# Reading a minibinder's interface with a cold-shock protein

The binder covered a patch of aromatic side chains on the β-strands of an alphaproteobacterial cold-shock protein, together with the surrounding loops. Cold-shock domains typically use such exposed rings to hold single-stranded nucleic acids. All structures and binding effects described here were computed, not measured.

Target sequence: MIQKTGKIKWFDTAKGFGFVVDDQGGADILLHANVLRDFGLSSVVENSVIVAQTVETERGQQVTKIISLDLPDAQSVQSDMQIPQGDFSALPLLAARAKWFDKTKGFGFVNVFGSSDDIFLHVEVLRAYGMAELQQGEAIAIKISDGPRGKMVVEVRPWDFAAPR

Starting binder sequence: NLSPADRRFTFREILNMFLLLVDFLNMARPRIPPIPAEQTIEMFRAALRRVYGLDKDDVPDDRIFTQRQFDRLVEEFDRFLREYYRRNRNQ

A model of the two together, with the target as the first chain:
């Protein structure tokens, strides 16, 4: 069992796997969805920095446990887009579920538990917190800000981050 | 809980979604001049006319669009967004 550092090459939620590019070189390292789920995620952003335990198999190396995941290095992401620049630390982290999210459209809506109010969620907010997409009904933790025409998500975390003990 | 293909949207909901999307993008792209709400509406008007030959002012707020119809409007609206950002990227 060996610890490796690398970057997410790609992860396909429909296929249930992806690959890690090893920083030390060599063959790509397989990442199964079940390993990602055990870490608390259903998706992961390309170029995320991963530290993982791996095992060598007859078919190559596979991730057995994720130690840490960090956002992509700033030099590897070329975007004009910035997460809204407010101090959101005072906003409460609320439990919510994805009403729907469309990766192709790049947005969707979520609802706080106990509320039918639709709250806008853009894919770049997800990506800023290390998620690439949401499945319908997926539980998450969010912070909400008022926009000119409605509420929008400004911070999103995996559900277990906000789940009661 | 309907499958994606079974989702339905009112005309008012679709317009509101585009306005919310642009509000987010204006906030998230501070180096690019913000798209005014009226320009968002004109981009939507152009998309609606181009894809379906409909005049925005003649469509009732409660007219129902299918998921496929919404998808096509998003594709055309996105073309206007990409053109706006292309023209304004070098300010």
């Amino acid at each position: 069992m060996i610890q490796k550092t690398g970057k997410i090459k790609w992860f396909d939620t429909a296929k249930g796997f992806g690959f890690v590019v090893d920083d030390q070189g060599g063959a790509d390292i397989l990442l199964h969805a079940n390993v990602l789920r055990d870490f608390g995620l259903s998706s992961v952003v390309e170029n995320s920095v991963i530290v993982a335990q791996t095992v060598e198999t007859e078919r190559g190396q596979q991730v057995t446990k994720i130690i840490s995941l960090d956002l992509p290095d700033a030099q590897s992401v070329q975007s004009d887009m910035q997460i809204p620049q407010g101090d959101f630390s005072a906003l409460p982290l609320l439990a919510a579920r994805a009403k729907w999210f469309d990766k192709t459209k790049g947005f969707g809506f979520v609802n706080v538990f106990g509320s039918s109010d639709d709250i806008f969620l853009h894919v770049e907010v997800l990506r800023a917190y290390g998620m690439a997409e949401l499945q319908q009904g997926e539980a998450i933790a969010i912070k909400i800000s008022d926009g000119p025409r409605g509420k929008m998500v400004v911070e999103v975390r995996p559900w277990d981050f906000a789940a009661p003990r | 809980n309907l499958s994606p293909a079974d989702r339905r949207f009112t005309f008012r909901e679709i317009l509101n979604m585009f306005l919310l999307l642009v509000d987010f993008l204006n906030m998230a792209r501070p180096r690019i001049p913000p798209i005014p709400a009226e320009q968002t509406i004109e981009m939507f008007r152009a998309a609606l006319r181009r894809v379906y030959g409909l005049d925005k002012d003649d469509v009732p707020d409660d007219r129902i669009f299918t998921q496929r119809q919404f998808d096509r409007l998003v594709e055309e609206f996105d073309r206007f967004l990409r053109e706006y950002y292309r023209r304004n990227r070098n300010q």

The 91-residue minibinder laid helix 1 across the target's Phe107, Phe109 and Phe120, while helix 3 met the target's Trp100 and Lys105. Each trial mutated the running best, initially this starting design.

## Helix 1 and the loop beyond it

Trial 1 made Asp23Leu/Arg29Ile in the binder. Asp23, on helix 1, had touched target Pro148 and formed a salt bridge with target Arg149; Arg29, in the following loop, had rested against target Met81. The variant's predicted affinity sank far below the running best. No reliable bound arrangement emerged. Losing the salt bridge may have mattered, but neither mutation was tested alone.

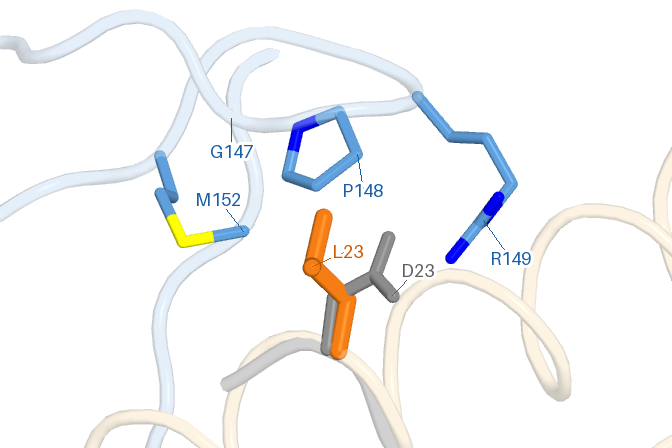
Asp23Leu is overlaid on the earlier pose, with the old side chain gray, the new one orange, and target residues including Pro148 and Arg149 blue. The close-ups each come from a single predicted structure, whose polar contacts are dashed; only those that persist from model to model count as bonds in the text.

Trial 2 combined Leu19Tyr/Phe24Ile on helix 1. Leu19 had leaned on target Arg149, and Phe24 had nestled among target Phe120, His122, Val125 and Met152. This variant was modelled as a much weaker binder than the running best. Its placement was uncertain, but β-branched isoleucine plausibly made a poor substitute for a flat ring.

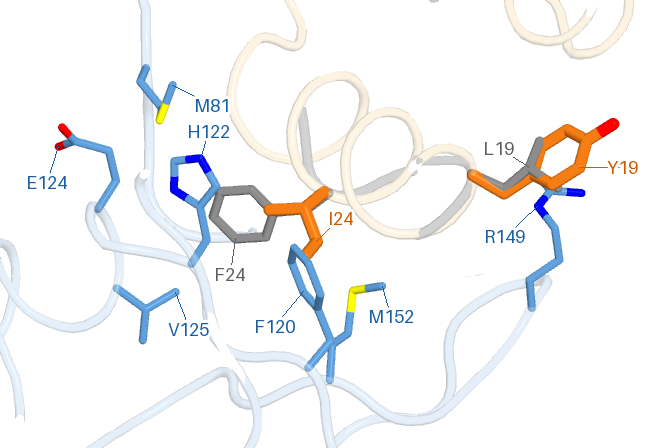
Leu19Tyr/Phe24Ile is overlaid on the earlier pose near target Phe120, His122 and Arg149.

Trial 3 introduced Asn1Tyr/Phe24Met. Asn1, at the binder's amino terminus, had no lasting partner, whereas Phe24 occupied the pocket beside target Phe120. Predicted binding worsened sharply, and the new contacts could not be assigned. Methionine kept the hydrophobic character but perhaps lacked the necessary shape, although the terminal mutation could also have contributed.

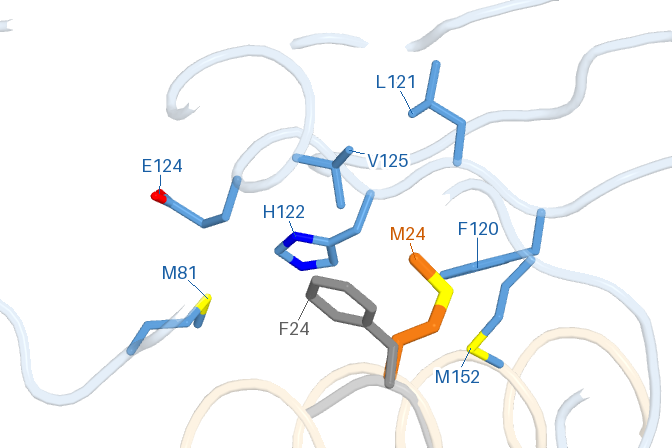
Phe24Met is overlaid on the earlier pose among target Phe120, His122 and Met152.

Trial 4 changed only that pocket residue, through Phe24Gln. With this variant, binding was expected to decrease greatly relative to the running best. No dependable complex was obtained, probably because a polar amide was costly to bury among largely nonpolar neighbours.

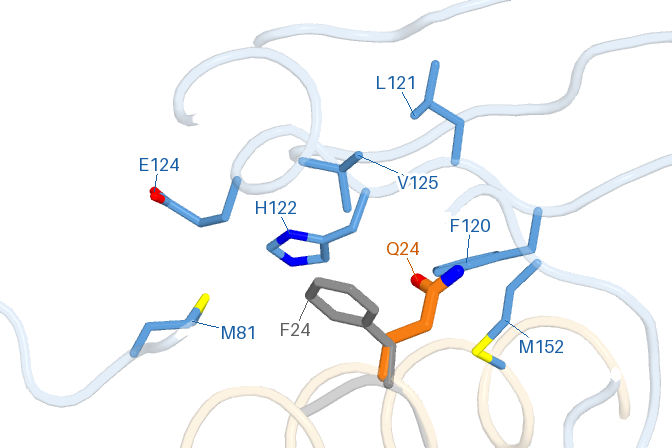
Phe24Gln is overlaid on the earlier pose among target Phe120, His122 and Val125.

## The aromatic face and the binder's amino end

Trial 5 made Asn1Gln/Met17Ala. Asn1 had lacked a regular contact, while Met17, on helix 1, had lain against target Trp100, Phe107 and Phe109. Computed affinity rose far above the running best, and both mutations were carried forward. Ala17 still touched the phenylalanines but no longer reached the tryptophan, and Gln1 found no stable partner. Elsewhere, binder Gln67 gained a hydrogen bond to target Lys105. Small, helix-favoring alanine may have seated the helix more comfortably, though this trial could not divide the credit.

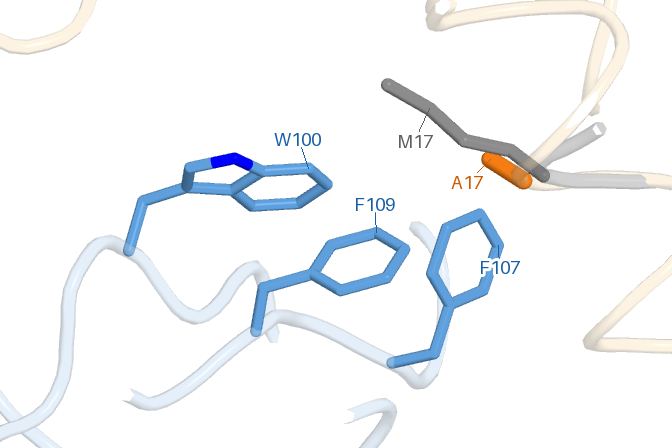
Met17Ala is shown beside target Trp100, Phe107 and Phe109.

Trial 6 paired Leu20Phe/Arg29Met. Leu20, on helix 1, had contacted target Phe109, Phe120, Arg149 and Gly150; Arg29 now formed a salt bridge with target Asp80 besides touching Met81. The variant was predicted to bind about as well as the running best and was not kept. Phe20 retained leucine's partners, while Met29 kept only target Met81. Binder Asp23 added packing against target Arg149, and binder Gln67 moved its hydrogen bond from target Lys105 to Asp102. The loop's salt bridge seemed either dispensable or compensated.

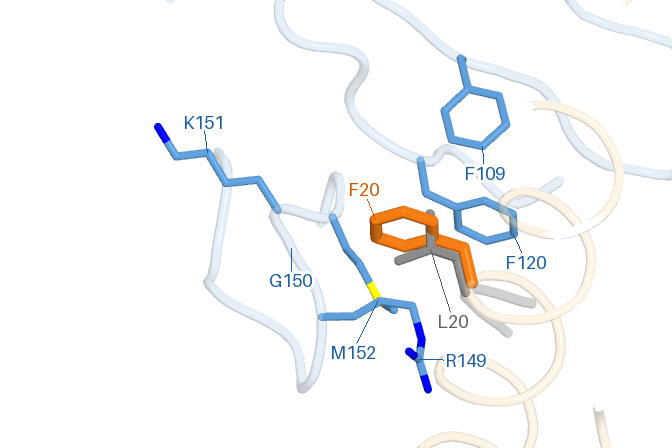
Leu20Phe is shown with target Phe109, Phe120 and Arg149.

Trial 7 tested Arg7Phe/Leu20Val. Arg7, in a binder loop, had lain on target Trp100 and hydrogen-bonded to Gln136, while Leu20 spanned the target's strands and Arg149 loop. Modelled binding roughly held, leaving the running best unchanged. Phe7 touched both of arginine's partners without the hydrogen bond, and the shorter Val20 reached only target Phe120 and Arg149. Binder Gln67 again switched to target Asp102. Position 20 thus appeared to accept hydrophobic side chains of several sizes.

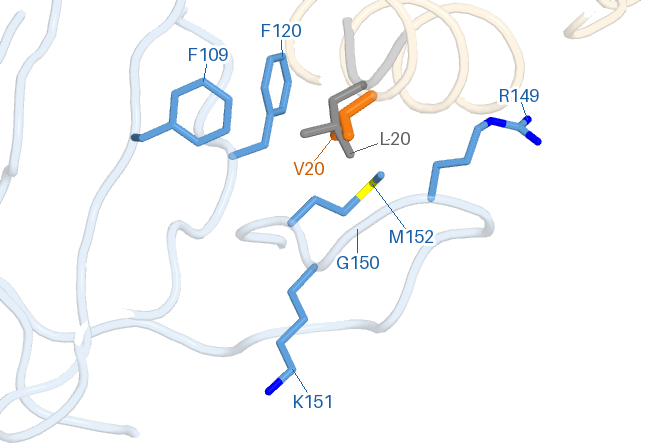
Leu20Val is shown with target Phe109, Phe120, Arg149 and Gly150.

Trial 8 applied Gln1Asn, restoring the original residue where glutamine had made no persistent contact. Binding was expected to decrease relative to the running best, so Gln1 stayed. Asn1 only grazed target Gln136, which did not explain the loss. The result nevertheless suggested that Met17Ala did not deserve all the credit in trial 5.

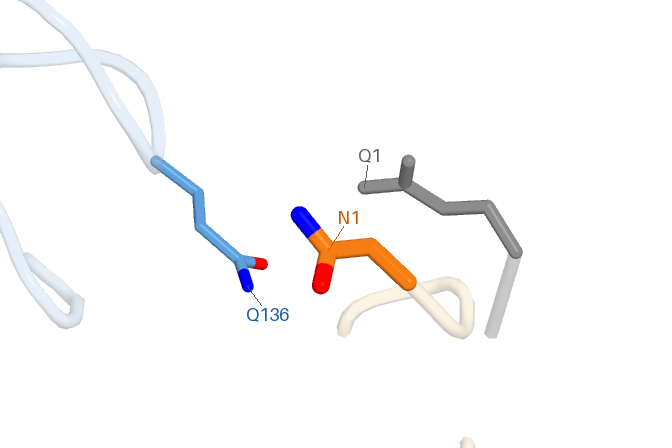
Gln1Asn is shown with target Gln136.

## The Phe120 pocket and the Lys105 loop of the target

Trial 9 made Phe24Asp. In the running best, the binder's ring touched target Pro84 as well as Phe120, His122, Val125 and Met152. Predicted affinity fell far below the running best, with no trustworthy placement of the binder. A short, charged carboxylate would probably have left the pocket underfilled and resisted shedding its water.

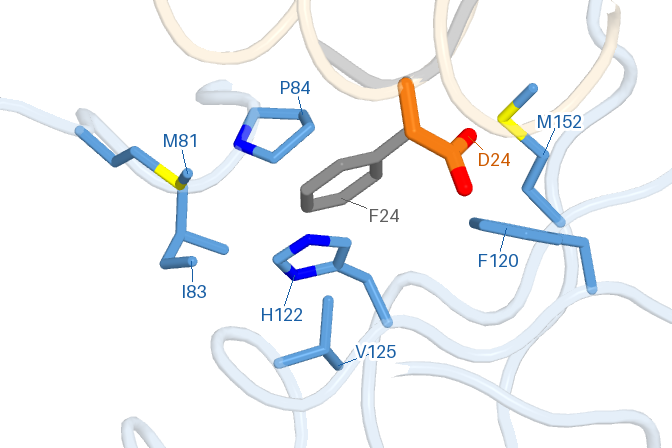
Phe24Asp is overlaid on the earlier pose among target Pro84, Phe120, His122 and Met152.

Trial 10 introduced Gln67Asn on helix 3, where glutamine had hydrogen-bonded to target Lys105. This variant was modelled as a stronger binder and became the running best. Asn67 kept that bond, while binder Arg7 lost its hydrogen bond to target Gln136. The contacts alone did not explain the gain; the shorter amide may have given up less freedom to make the same interaction.

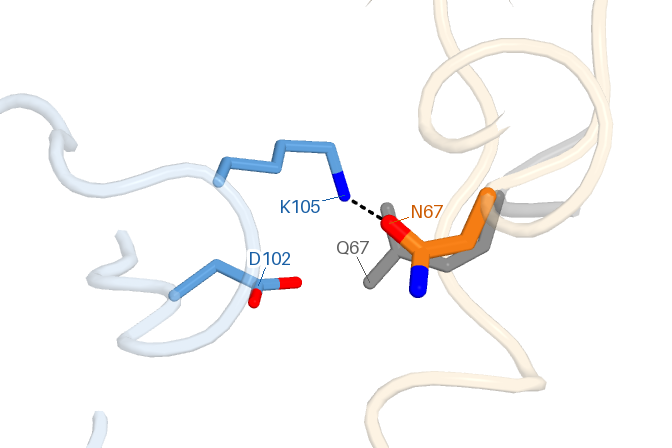
Gln67Asn is shown beside target Asp102 and Lys105.

Trial 11 combined Asp23Thr/Phe24Tyr. Asp23 had engaged target Pro148 and Arg149, next to Phe24 in its pocket. Computed binding worsened greatly. The binder shifted, neither new residue held a lasting contact, and binder Met27 and Ala28 lost interactions with the target too. Tyrosine's hydroxyl may have been hard to accommodate, but threonine also removed a salt bridge and is less suited to a helix.

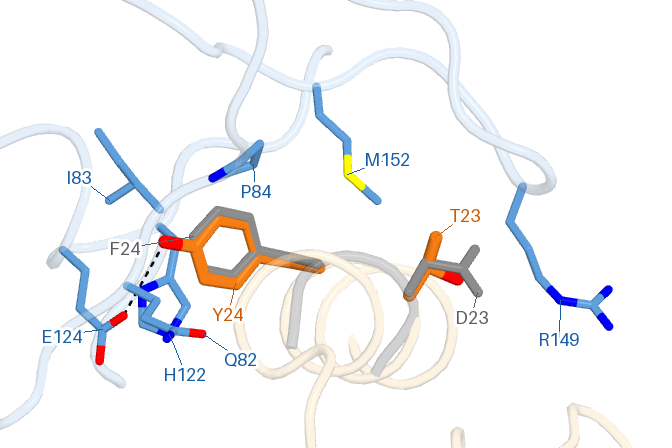
Asp23Thr/Phe24Tyr is shown with target Pro84, His122, Arg149 and Met152.

Trial 12 tested Phe24His, exchanging the ring that had met target Phe120, His122, Val125 and Met152. Binding was expected to drop steeply relative to the running best. His24 touched target Pro84, Phe120 and His122, hydrogen-bonding to the last, but missed Val125 and Met152. The binder moved, and its Ala28 and Pro30 lost their hold on the target's Met81–Gln82 segment. A new hydrogen bond apparently could not repay the lost hydrophobic fit.

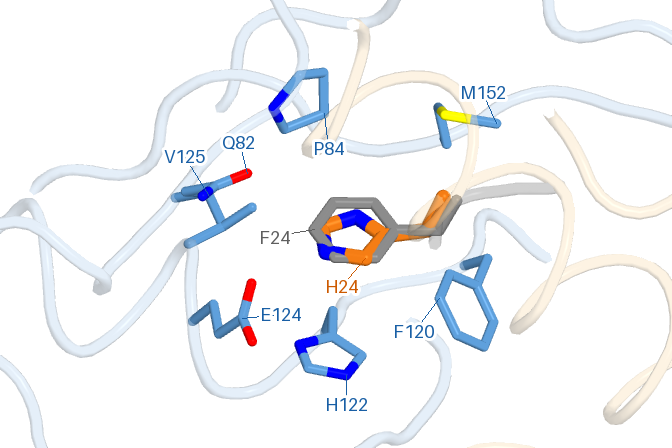
Phe24His is shown among target Pro84, Phe120 and His122.

## The helices and the target's flanking loops

Trial 13 made Met27Arg near the end of helix 1, where methionine had touched target Pro84 and Met152. The variant's modelled affinity sank far below the running best. Its bound position was unresolved, but a charged group likely suited these nonpolar neighbours poorly.

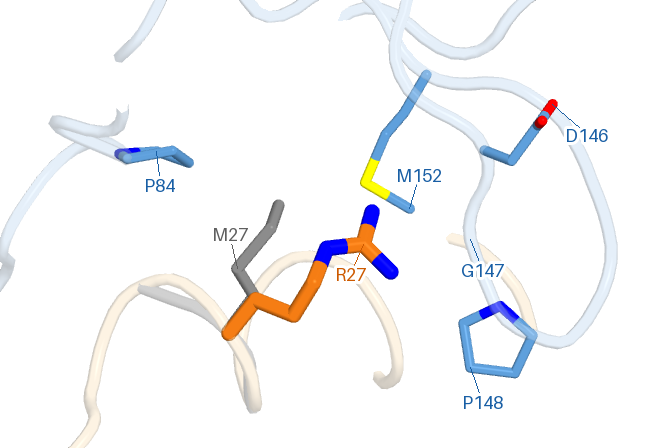
Met27Arg is overlaid on the earlier pose near target Pro84, Pro148 and Met152.

Trial 14 paired Ala28Tyr/Phe70Lys. Ala28, ending helix 1, had touched target Met81 and shared a backbone hydrogen bond with Gln82. Phe70, on helix 3, had rested against target Trp100, Lys105 and Phe107. The variant was predicted to be a weaker binder than the running best. Tyr28 kept the backbone bond but moved onto target Ile83 and Pro84, while Lys70 traded the ring's packing for a salt bridge with target Asp102. Binder Glu13 gained a salt bridge with target Lys99, but binder Asn67 and Asp71 lost their bonds to target Lys105. The new charge pairs perhaps failed to replace the aromatic packing, though neither mutation was isolated.

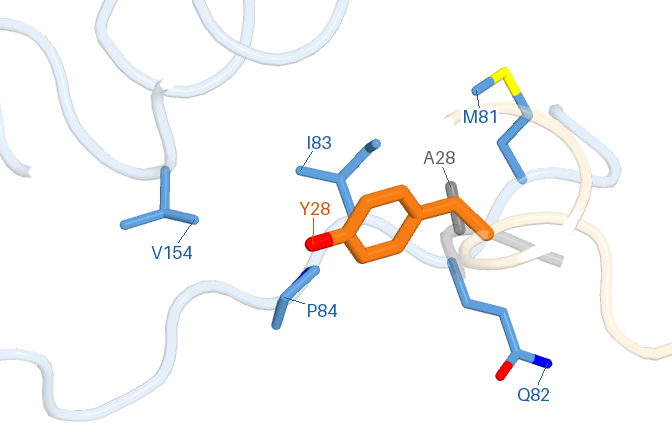
Ala28Tyr is shown with target Met81, Gln82, Ile83 and Pro84.

Trial 15 introduced Met27Pro at the position contacting target Pro84 and Met152. Predicted binding worsened severely, and no convincing complex emerged. Proline lacks both methionine's reach and a backbone amide hydrogen, so it may have distorted the helix while removing contacts.

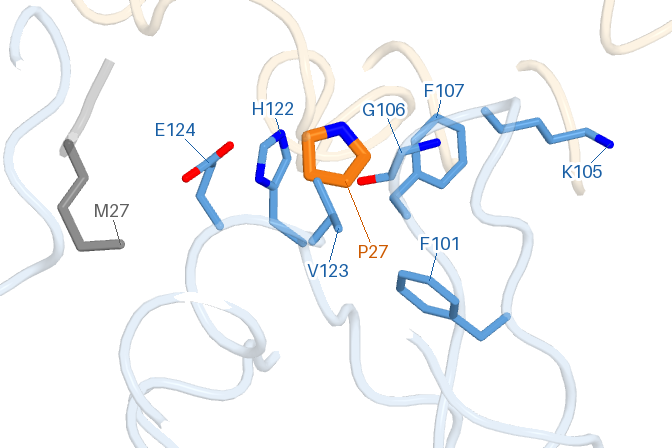
Met27Pro is overlaid on the earlier pose, with target Phe101, Phe107 and His122 drawn.

Trial 16 combined Met27Leu/Ala28Arg, altering the neighbours that had engaged the target's Met81–Pro84 stretch and Met152. Binding was expected to decrease relative to the running best. Leu27 kept only target Met152, while Arg28 touched target Pro84 and gave up both Met81 and the backbone bond to Gln82. A looser grip on that loop was a plausible cause, arising from either mutation or both.

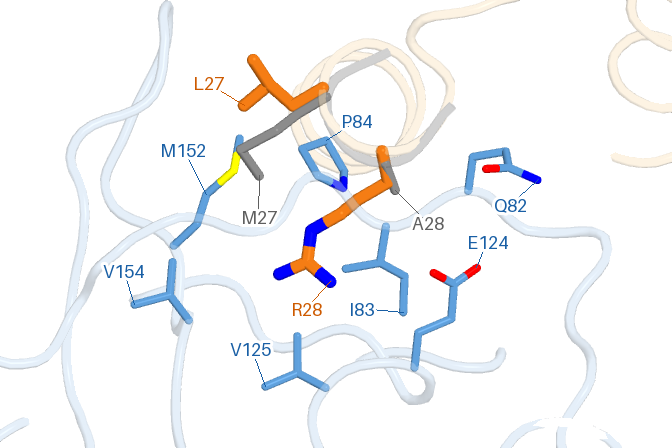
Met27Leu/Ala28Arg is shown with target Gln82, Pro84 and Met152.

Trial 17 tested Leu19Tyr alone, where leucine had leaned on target Arg149. Computed affinity stayed about level with the running best, and the mutation was not kept. Tyr19 retained that contact; binder Asp23 gained a hydrogen bond to the same arginine's backbone, while binder Leu20 stopped touching it. This tolerance pointed to Phe24Ile as the likelier cause of the loss in trial 2.

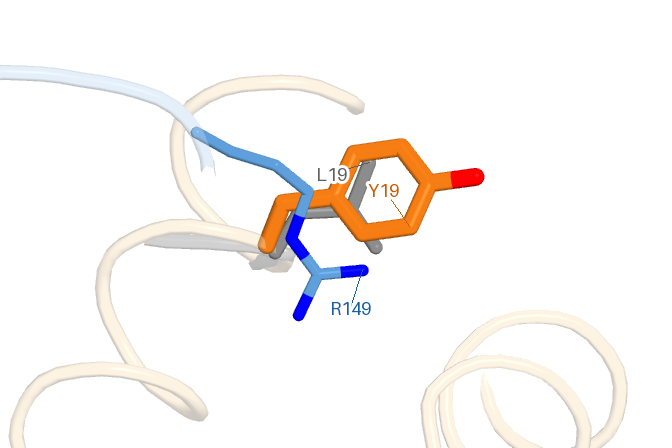
Leu19Tyr is shown beside target Arg149.

## The whole interface

The overall best design came from trial 10 and carried Asn1Gln/Met17Ala/Gln67Asn. It was predicted to bind far better than the start, with a confidently modelled interface.

Final binder sequence: QLSPADRRFTFREILNAFLLLVDFLNMARPRIPPIPAEQTIEMFRAALRRVYGLDKDDVPDDRIFTNRQFDRLVEEFDRFLREYYRRNRNQ

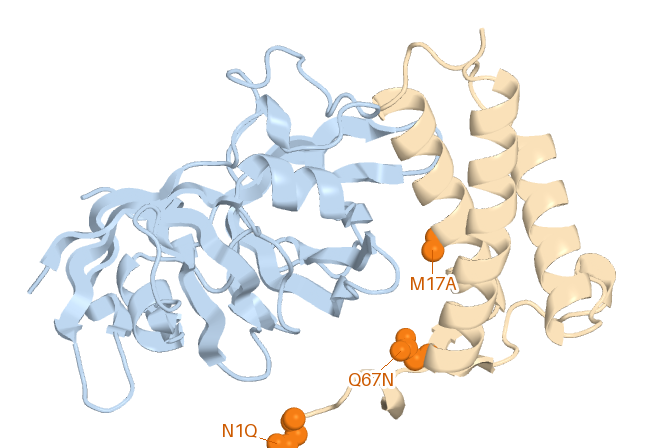
The final complex is shown with the target pale blue, the binder pale orange, and side chains differing from the start as orange spheres.

The predictions favored a hydrophobic helix across the target's aromatic strands, anchored by binder Phe24 beside target Phe120 and His122. Every variant replacing that phenylalanine fared far worse. Along the same helix, they favored alanine at 17, alongside the terminal Gln1, and methionine at 27, while positions 19 and 20 tolerated other hydrophobic or aromatic side chains.

Around this core, the predictions favored the short amide of binder Asn67 facing target Lys105. Paired mutations gave more tentative support to binder Asp23 opposite target Arg149, binder Ala28 against the target's Gln82 loop, and binder Phe70 on target Trp100 and Phe107. The changes most clearly disfavored were polar or charged replacements at binder position 24, and arginine or proline at 27.